Designing a nanobody against a PriB/PriC domain protein

The target was the primosomal replication protein PriB/PriC domain protein from Gammaproteobacteria.

Target sequence: MRLDQIQQMIDKYVEAELAVLEGKSITFNGRNVTRENLAEIRKGREYWEERLSKVQRQQAHQNASGRFKLVRF

Starting nanobody, numbered sequentially along the chain: DVQLVESGGGVVQPGGSLRLSCVASGYTVSSLVMGWYRQAPGKEREKVAHILPSGNTYYADSAKGRFTISRDESKNTVYLQMNSLRPEDTAAYYCRAADLDREPLYWGQGTLVTVSS

Folding the sequences together gives this model.
Amino acid sequence: MRLDQIQQMIDKYVEAELAVLEGKSITFNGRNVTRENLAEIRKGREYWEERLSKVQRQQAHQNASGRFKLVRF
Amino acid sequence: DVQLVESGGGVVQPGGSLRLSCVASGYTVSSLVMGWYRQAPGKEREKVAHILPSGNTYYADSAKGRFTISRDESKNTVYLQMNSLRPEDTAAYYCRAADLDREPLYWGQGTLVTVSS
């Protein structure tokens, strides 16, 4: 799954979380959600944020596996 | 602990432009959901725009194509560039910060925008 797709999922959860904090009732993932559903929505956001962190750590390891340029000359 | 100070409001003619500023303290603006809301006399407060930590933005239909939300992390400031202003844009404009991990919504004091012929 690409970084931009993971970010889109995070943003969808952020939008939903914000809407219910503002006192709105919205349709989210085929359900009507309100502030009573805040914990479930937040759990979904945290799941996707952890997915993003995993991908970012993986990319950092790939970049850090660079060759010998800086050490040898 | 987030404090927000808005500025940039004023009186302009229809078709004019204004840039609103919101300086935040306490937290970095890129870690928050930052937004602009407005309330016209006799009307309910409405969202105008917001910018997510990712940098992705949302605009109300009334603002699309005319208003741009942006941020400058070096100044810890969020902007609302308002172009092609109309009399119906007359309102008090409020900066809002949301830290979803802590749940509180923080509001600025508001800055008045008057668009009159």

All structures and effects on binding here are a computational model's estimates, and none was measured.

Step 1. V33→T in CDR1 and N56→L in CDR2 were predicted to weaken binding greatly relative to the starting nanobody, the first baseline. Binder V33 had grazed target V14 and L18, while N56 had hydrogen-bonded to target D11. Threonine adds polarity beside those greasy side chains, and leucine cannot make the hydrogen bond. The variant could not be placed reliably, so the cause stayed uncertain. Both edits were dropped.

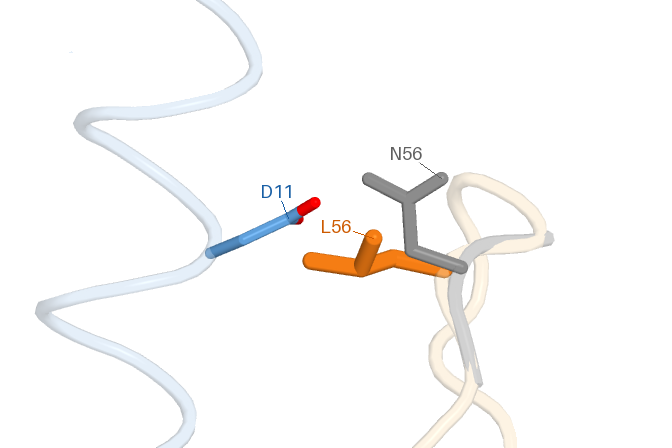
N56→L near target D11, overlaid on the earlier pose, with the old side chain gray, the new one orange and target residues blue. The close-ups each come from a single predicted structure, whose polar contacts are dashed; the text goes by what most predictions agree on, which may be fewer bonds.

Step 2. With L100→A and E103→Y in CDR3, predicted affinity was much lower. Binder L100 had rested against target V14, E17 and R45, and E103 had formed salt bridges with target R35 and R42. Alanine offers little hydrophobic surface and tyrosine no negative charge, so either loss could have mattered, though no dependable complex emerged to show it. The baseline stood.

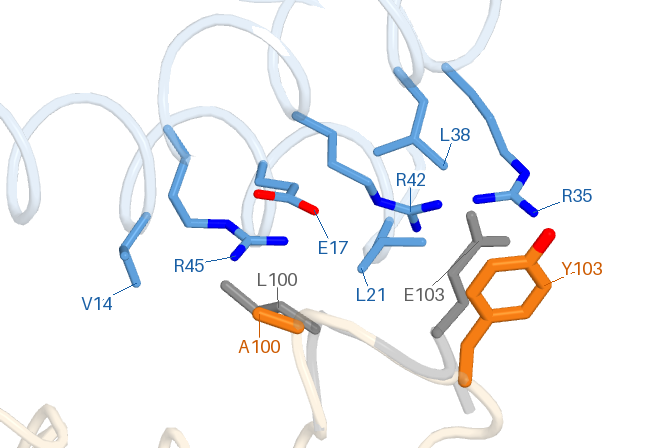
L100→A and E103→Y overlaid on the earlier pose, among target V14, E17, R35, R42 and R45.

Step 3. The CDR2 edits H50→N and L52→V were predicted to impair binding severely. Binder H50 had hydrogen-bonded to target E15 and leaned on target L18, while L52 had covered target D11, V14 and E15. Both replacements are smaller and may have fallen short of the target helix, but the variant's placement was too uncertain to tell. Neither was kept.

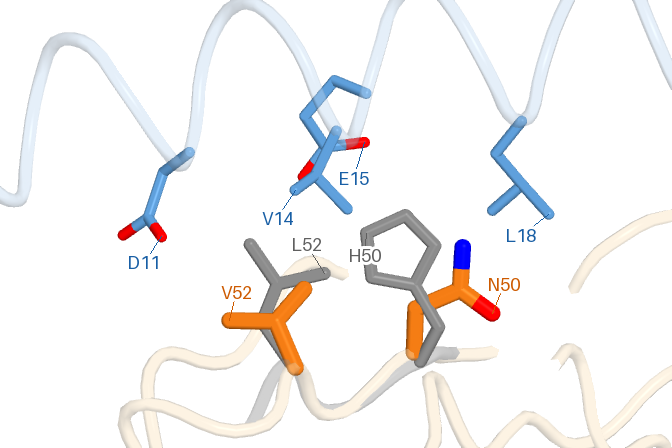
H50→N and L52→V overlaid on the earlier pose, with target D11, V14, E15 and L18.

Step 4. R96→M and L100→I in CDR3 were predicted to strengthen binding. Binder R96 had lain against target L18 and formed a salt bridge with target E22, whereas methionine only brushed L18. Isoleucine kept the contacts with target V14 and E17 and the backbone hydrogen bond to R42, and traded R45 for L18. Binder L105 also settled against target L21 and E22. Better hydrophobic packing may have outweighed the lost salt bridge, though neither edit could be credited alone. This variant became the baseline.

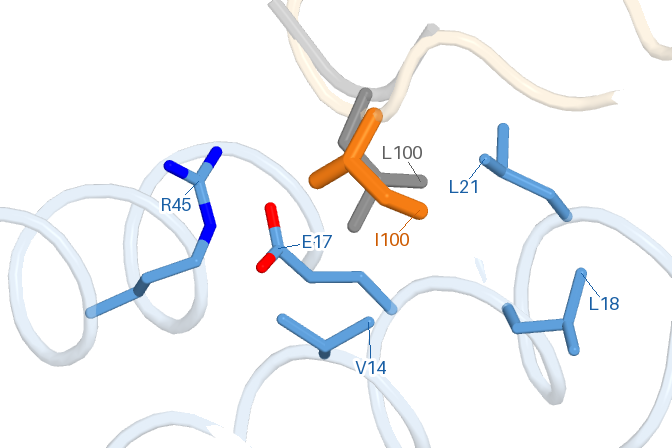
L100→I with target V14, E17, L18, L21 and R45.

Step 5. A98→I and D101→A in CDR3 left predicted affinity about the same. Isoleucine added a faint touch on target L21 to alanine's on L18. Removing the acid at binder position 101 cost the salt bridge with target R45, and binder L105 left target L21 and E22, but binder E103 gained a salt bridge with target R42. These changes may have offset one another. The baseline was retained.

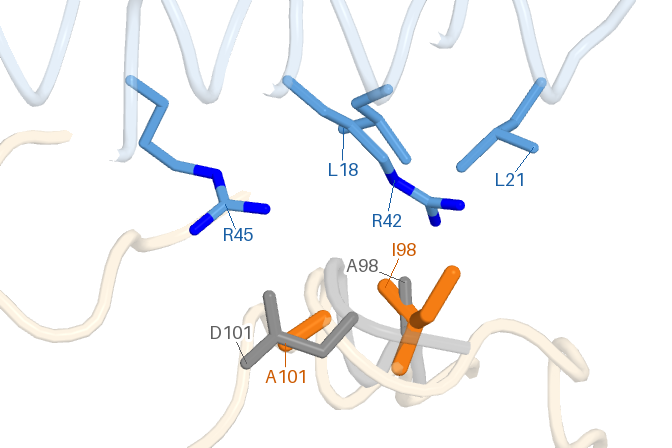
A98→I and D101→A with target L18, L21, R42 and R45.

Step 6. Predicted affinity fell sharply with S54→Y in CDR2 and I100→Y in CDR3. Binder S54 had touched target Q7 and hydrogen-bonded to D11; tyrosine spread onto target I10 and L52 as well, with a backbone hydrogen bond to D11. Binder Y100 reached target R45 and E49 but gave up E17, L18 and the bond to R42. Binder H50 and L105 also lost some packing. The large rings may have disturbed the close fit despite their new contacts, and both were discarded.

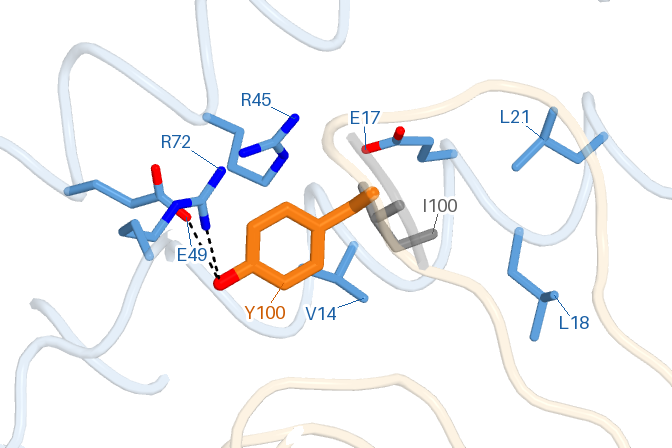
I100→Y with target V14, E17, L18, R45 and E49.

Step 7. H50→Y in CDR2 and E103→Y in CDR3 were predicted to weaken binding markedly. Binder H50 had provided its hydrogen bond to target E15, while E103 only skimmed target L21 and R35 in this baseline. Tyrosine may have been too bulky at position 50, or a poor substitute for an acid near the target's arginines. With no trustworthy placement, these remained guesses, and the baseline stayed.

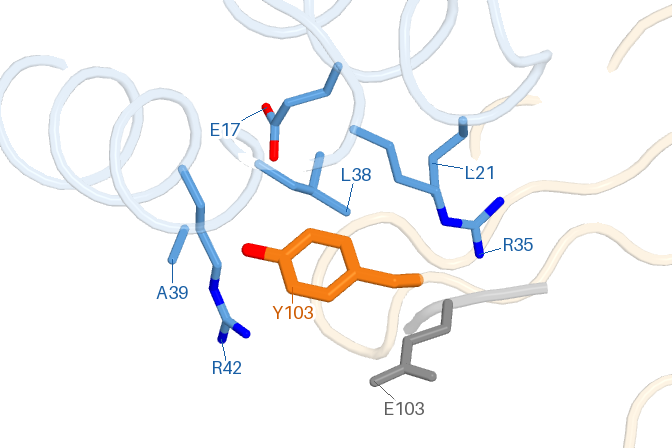
E103→Y with target L21, R35, L38 and R42.

Step 8. For S54→R in CDR2 with L105→F in CDR3, predicted affinity was far lower. Arginine kept the contact with target Q7 and replaced serine's hydrogen bond to D11 with a salt bridge. Phenylalanine kept leucine's contacts with target L21 and E22 and added L18. These apparently favorable contacts did not explain the result, and the edits were not carried forward.

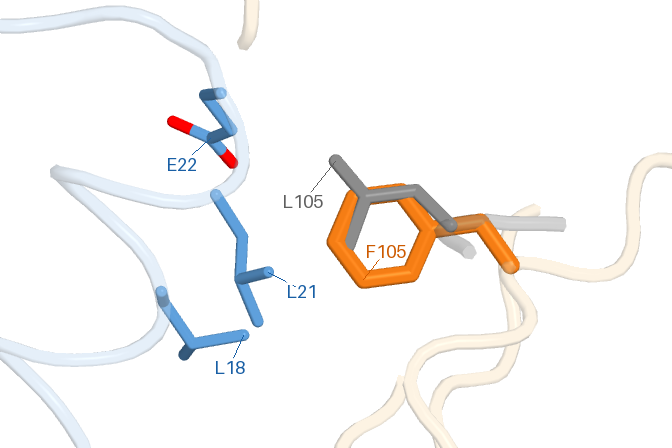
L105→F with target L18, L21 and E22.

Step 9. T57→A in CDR2 and P104→R in CDR3 were predicted to improve binding. Neither position touched the target consistently before or after, and binder I100 lost its backbone hydrogen bond to target R42, so contacts did not account for the gain. Replacing proline may have freed the loop, or the added positive charge may have suited the acidic target face from a distance. Both edits entered the baseline.

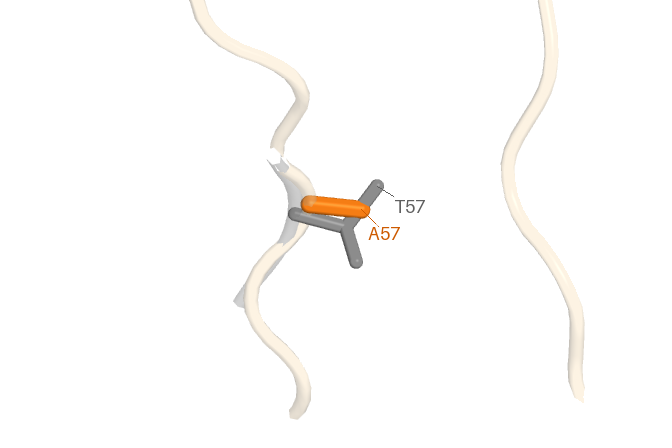
T57→A, with no target residue close enough to be drawn.

Step 10. The CDR2 pair S54→G and Y58→K was predicted to impair binding. Lysine formed a salt bridge with target E15, which binder Y58 had only grazed. Glycine, lacking a side chain, lost serine's contact with target Q7 and its hydrogen bond to D11. The new charge pair may have been too little compensation, since exposed salt bridges compete with water. The baseline was unchanged.

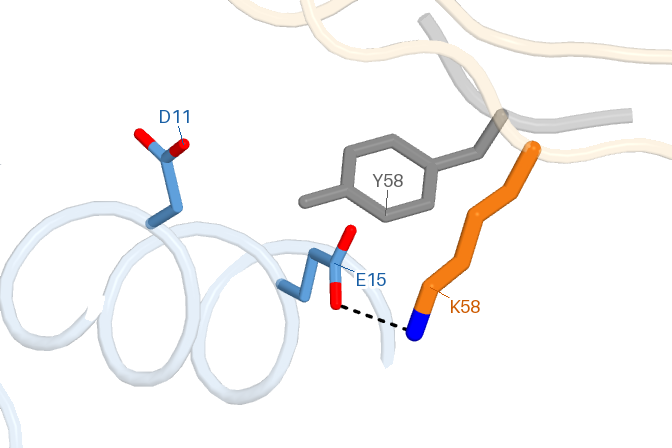
Y58→K with target D11 and E15.

Step 11. With N56→Y in CDR2 and A98→G in CDR3, predicted affinity was higher. Tyrosine exchanged asparagine's hydrogen bond to target D11 for light contact with D11 and E15, and glycine gave up alanine's slight touch on target L18. The contacts offered no clear reason for the gain. They did suggest that the hydrogen bond from binder position 56 was dispensable, making its loss a weak explanation for step 1. This design became the baseline.

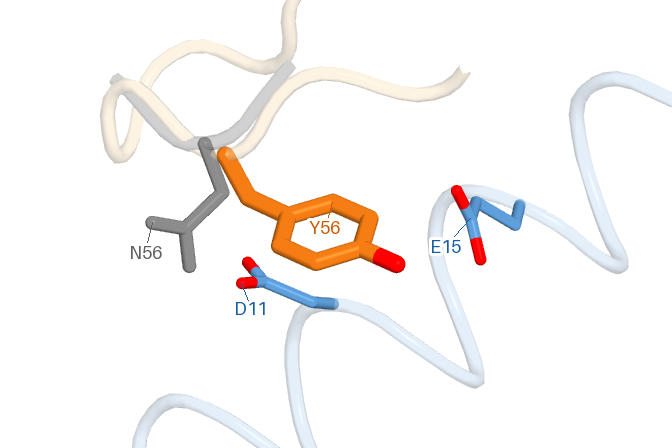
N56→Y with target D11 and E15.

Step 12. E103→D and L105→K in CDR3 were predicted to weaken binding substantially. In this baseline, binder E103 lay against target L38 and formed a salt bridge with R42. Aspartate, equally charged but shorter, lost both and touched target L21 instead. Lysine lost leucine's contact with L21 and only brushed target E22. Reach at 103 and hydrophobic packing at 105 may both have mattered. Neither edit was adopted.

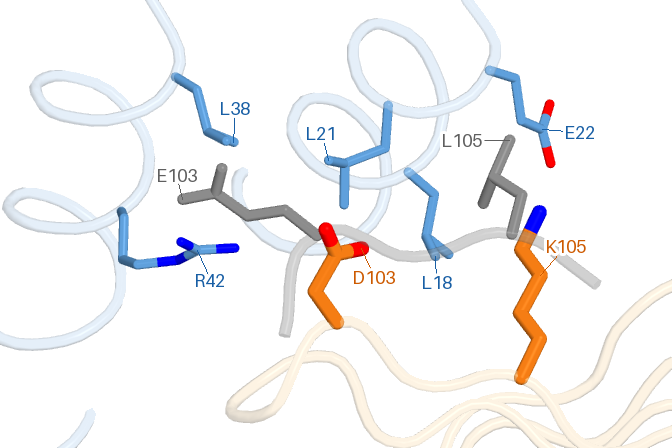
E103→D and L105→K with target L18, L21, E22, L38 and R42.

Step 13. S54→I in CDR2 and M96→I in CDR3 gave much lower predicted affinity. The nanobody sat differently, with I54 against target E49 instead of serine's partners Q7 and D11, while position 96 still just grazed target L18. Binder framework residues Y37 and K47 lost their hydrogen bond and salt bridge to target E22. Removing the serine hydroxyl may have helped dislodge the interface. The baseline was kept.

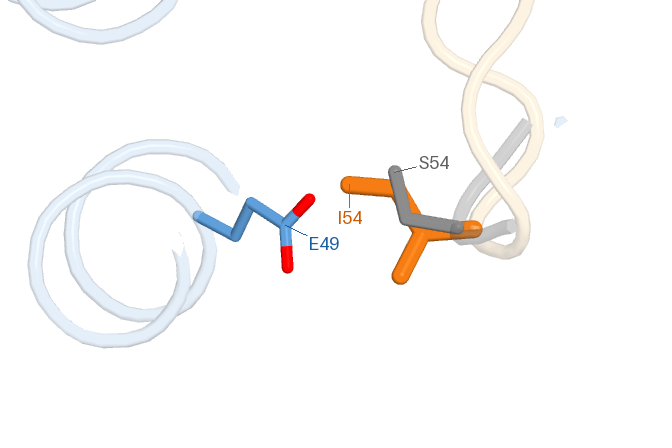
S54→I near target E49, with the old binder overlaid on the new pose.

Step 14. V33→I in CDR1 and L52→D in CDR2 were predicted to impair binding heavily. Isoleucine kept only valine's faint contact with target V14. Binder L52 had lain against target D11 and E15, but aspartate made no lasting contact, plausibly because those acids repelled it. The hydrogen bond from binder H50 to target E15 and the salt bridge from binder K47 to target E22 also disappeared. Both edits were set aside.

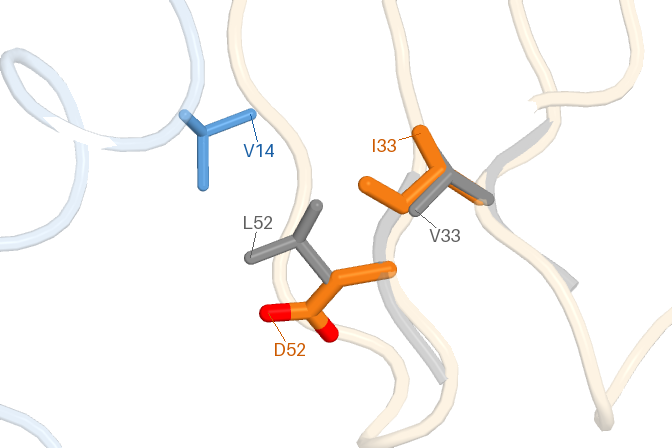
V33→I and L52→D with target V14, the old binder overlaid on the new pose.

Step 15. Predicted affinity dropped steeply with S54→L in CDR2 and L105→V in CDR3. Leucine could not reproduce serine's side-chain hydrogen bond to target D11, and valine may have been too short to reach target L21 and E22 as binder L105 had. The modelled complex was too uncertain to check either idea, and the baseline remained.

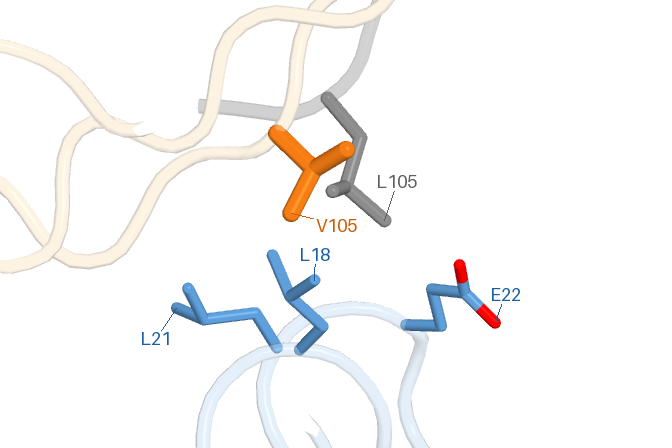
L105→V with target L18, L21 and E22.

Step 16. M96→L and I100→V in CDR3 were predicted to weaken binding greatly. Leucine made only glancing contact with target L18 and E22, much as methionine had with L18. Valine, one carbon smaller than isoleucine, kept target E17 but lost L18. That gap may have contributed, although the drop was large for so small a change in contacts. The edits were dropped.

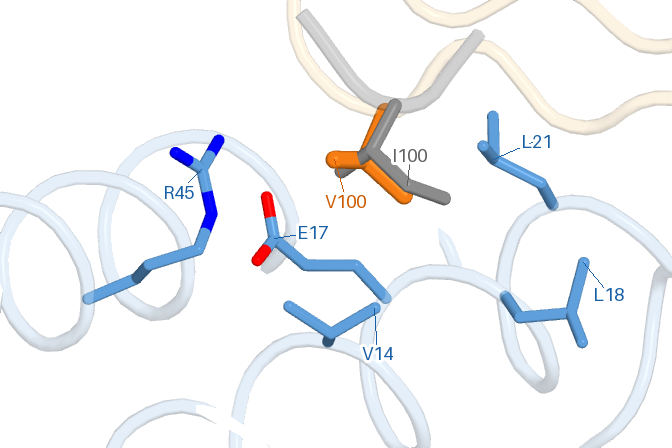
I100→V with target V14, E17, L18, L21 and R45.

Step 17. With L52→P in CDR2 and I100→Y in CDR3, predicted affinity was far lower. Binder L52 had covered target D11 and E15, and I100 had fitted against target E17 and L18. Proline could have distorted CDR2, and tyrosine may have fitted poorly, as in step 6, but no reliable placement was found. The baseline stood.

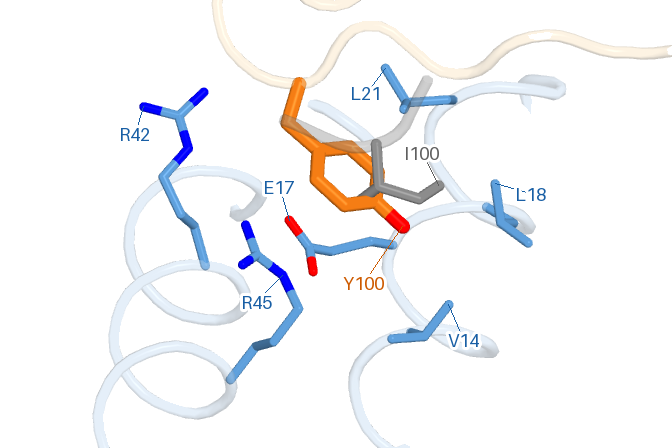
I100→Y with target V14, E17, L18, L21, R42 and R45.

The best design overall came from step 11 and carried N56→Y, T57→A, R96→M, A98→G, L100→I and P104→R. Its interface was confidently modelled, and its predicted affinity was far higher than the starting nanobody's.

Final sequence: DVQLVESGGGVVQPGGSLRLSCVASGYTVSSLVMGWYRQAPGKEREKVAHILPSGYAYYADSAKGRFTISRDESKNTVYLQMNSLRPEDTAAYYCMAGDIDRERLYWGQGTLVTVSS

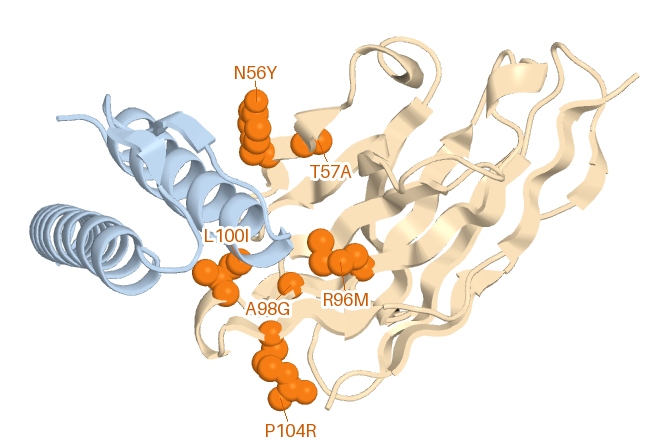
The final complex, with the target pale blue, the binder pale orange and side chains that differ from the start as orange spheres.

Because edits always came in pairs, preferences at single positions were inferences. Along the target's acidic helix, the predictions favored binder S54 hydrogen-bonding to D11, H50 hydrogen-bonding to E15, and L52 lying against both acids. Binder Y37 and K47 held target E22 with a hydrogen bond and a salt bridge.

Around target L18 and L21, the predictions favored well-fitting aliphatic side chains, namely binder I100 and L105, with methionine nearby at 96. For the target's basic patch, they favored glutamate at binder position 103, long enough to reach R42. Binder D101 paired with target R45 but appeared more replaceable.

The predictions argued against an acid at binder position 52, tyrosine at 100 or 103, shorter side chains at 100, 103 or 105, and replacing H50 or S54. Extra contacts alone did not ensure higher predicted affinity, and several retained edits lay at positions that touched the target little or not at all.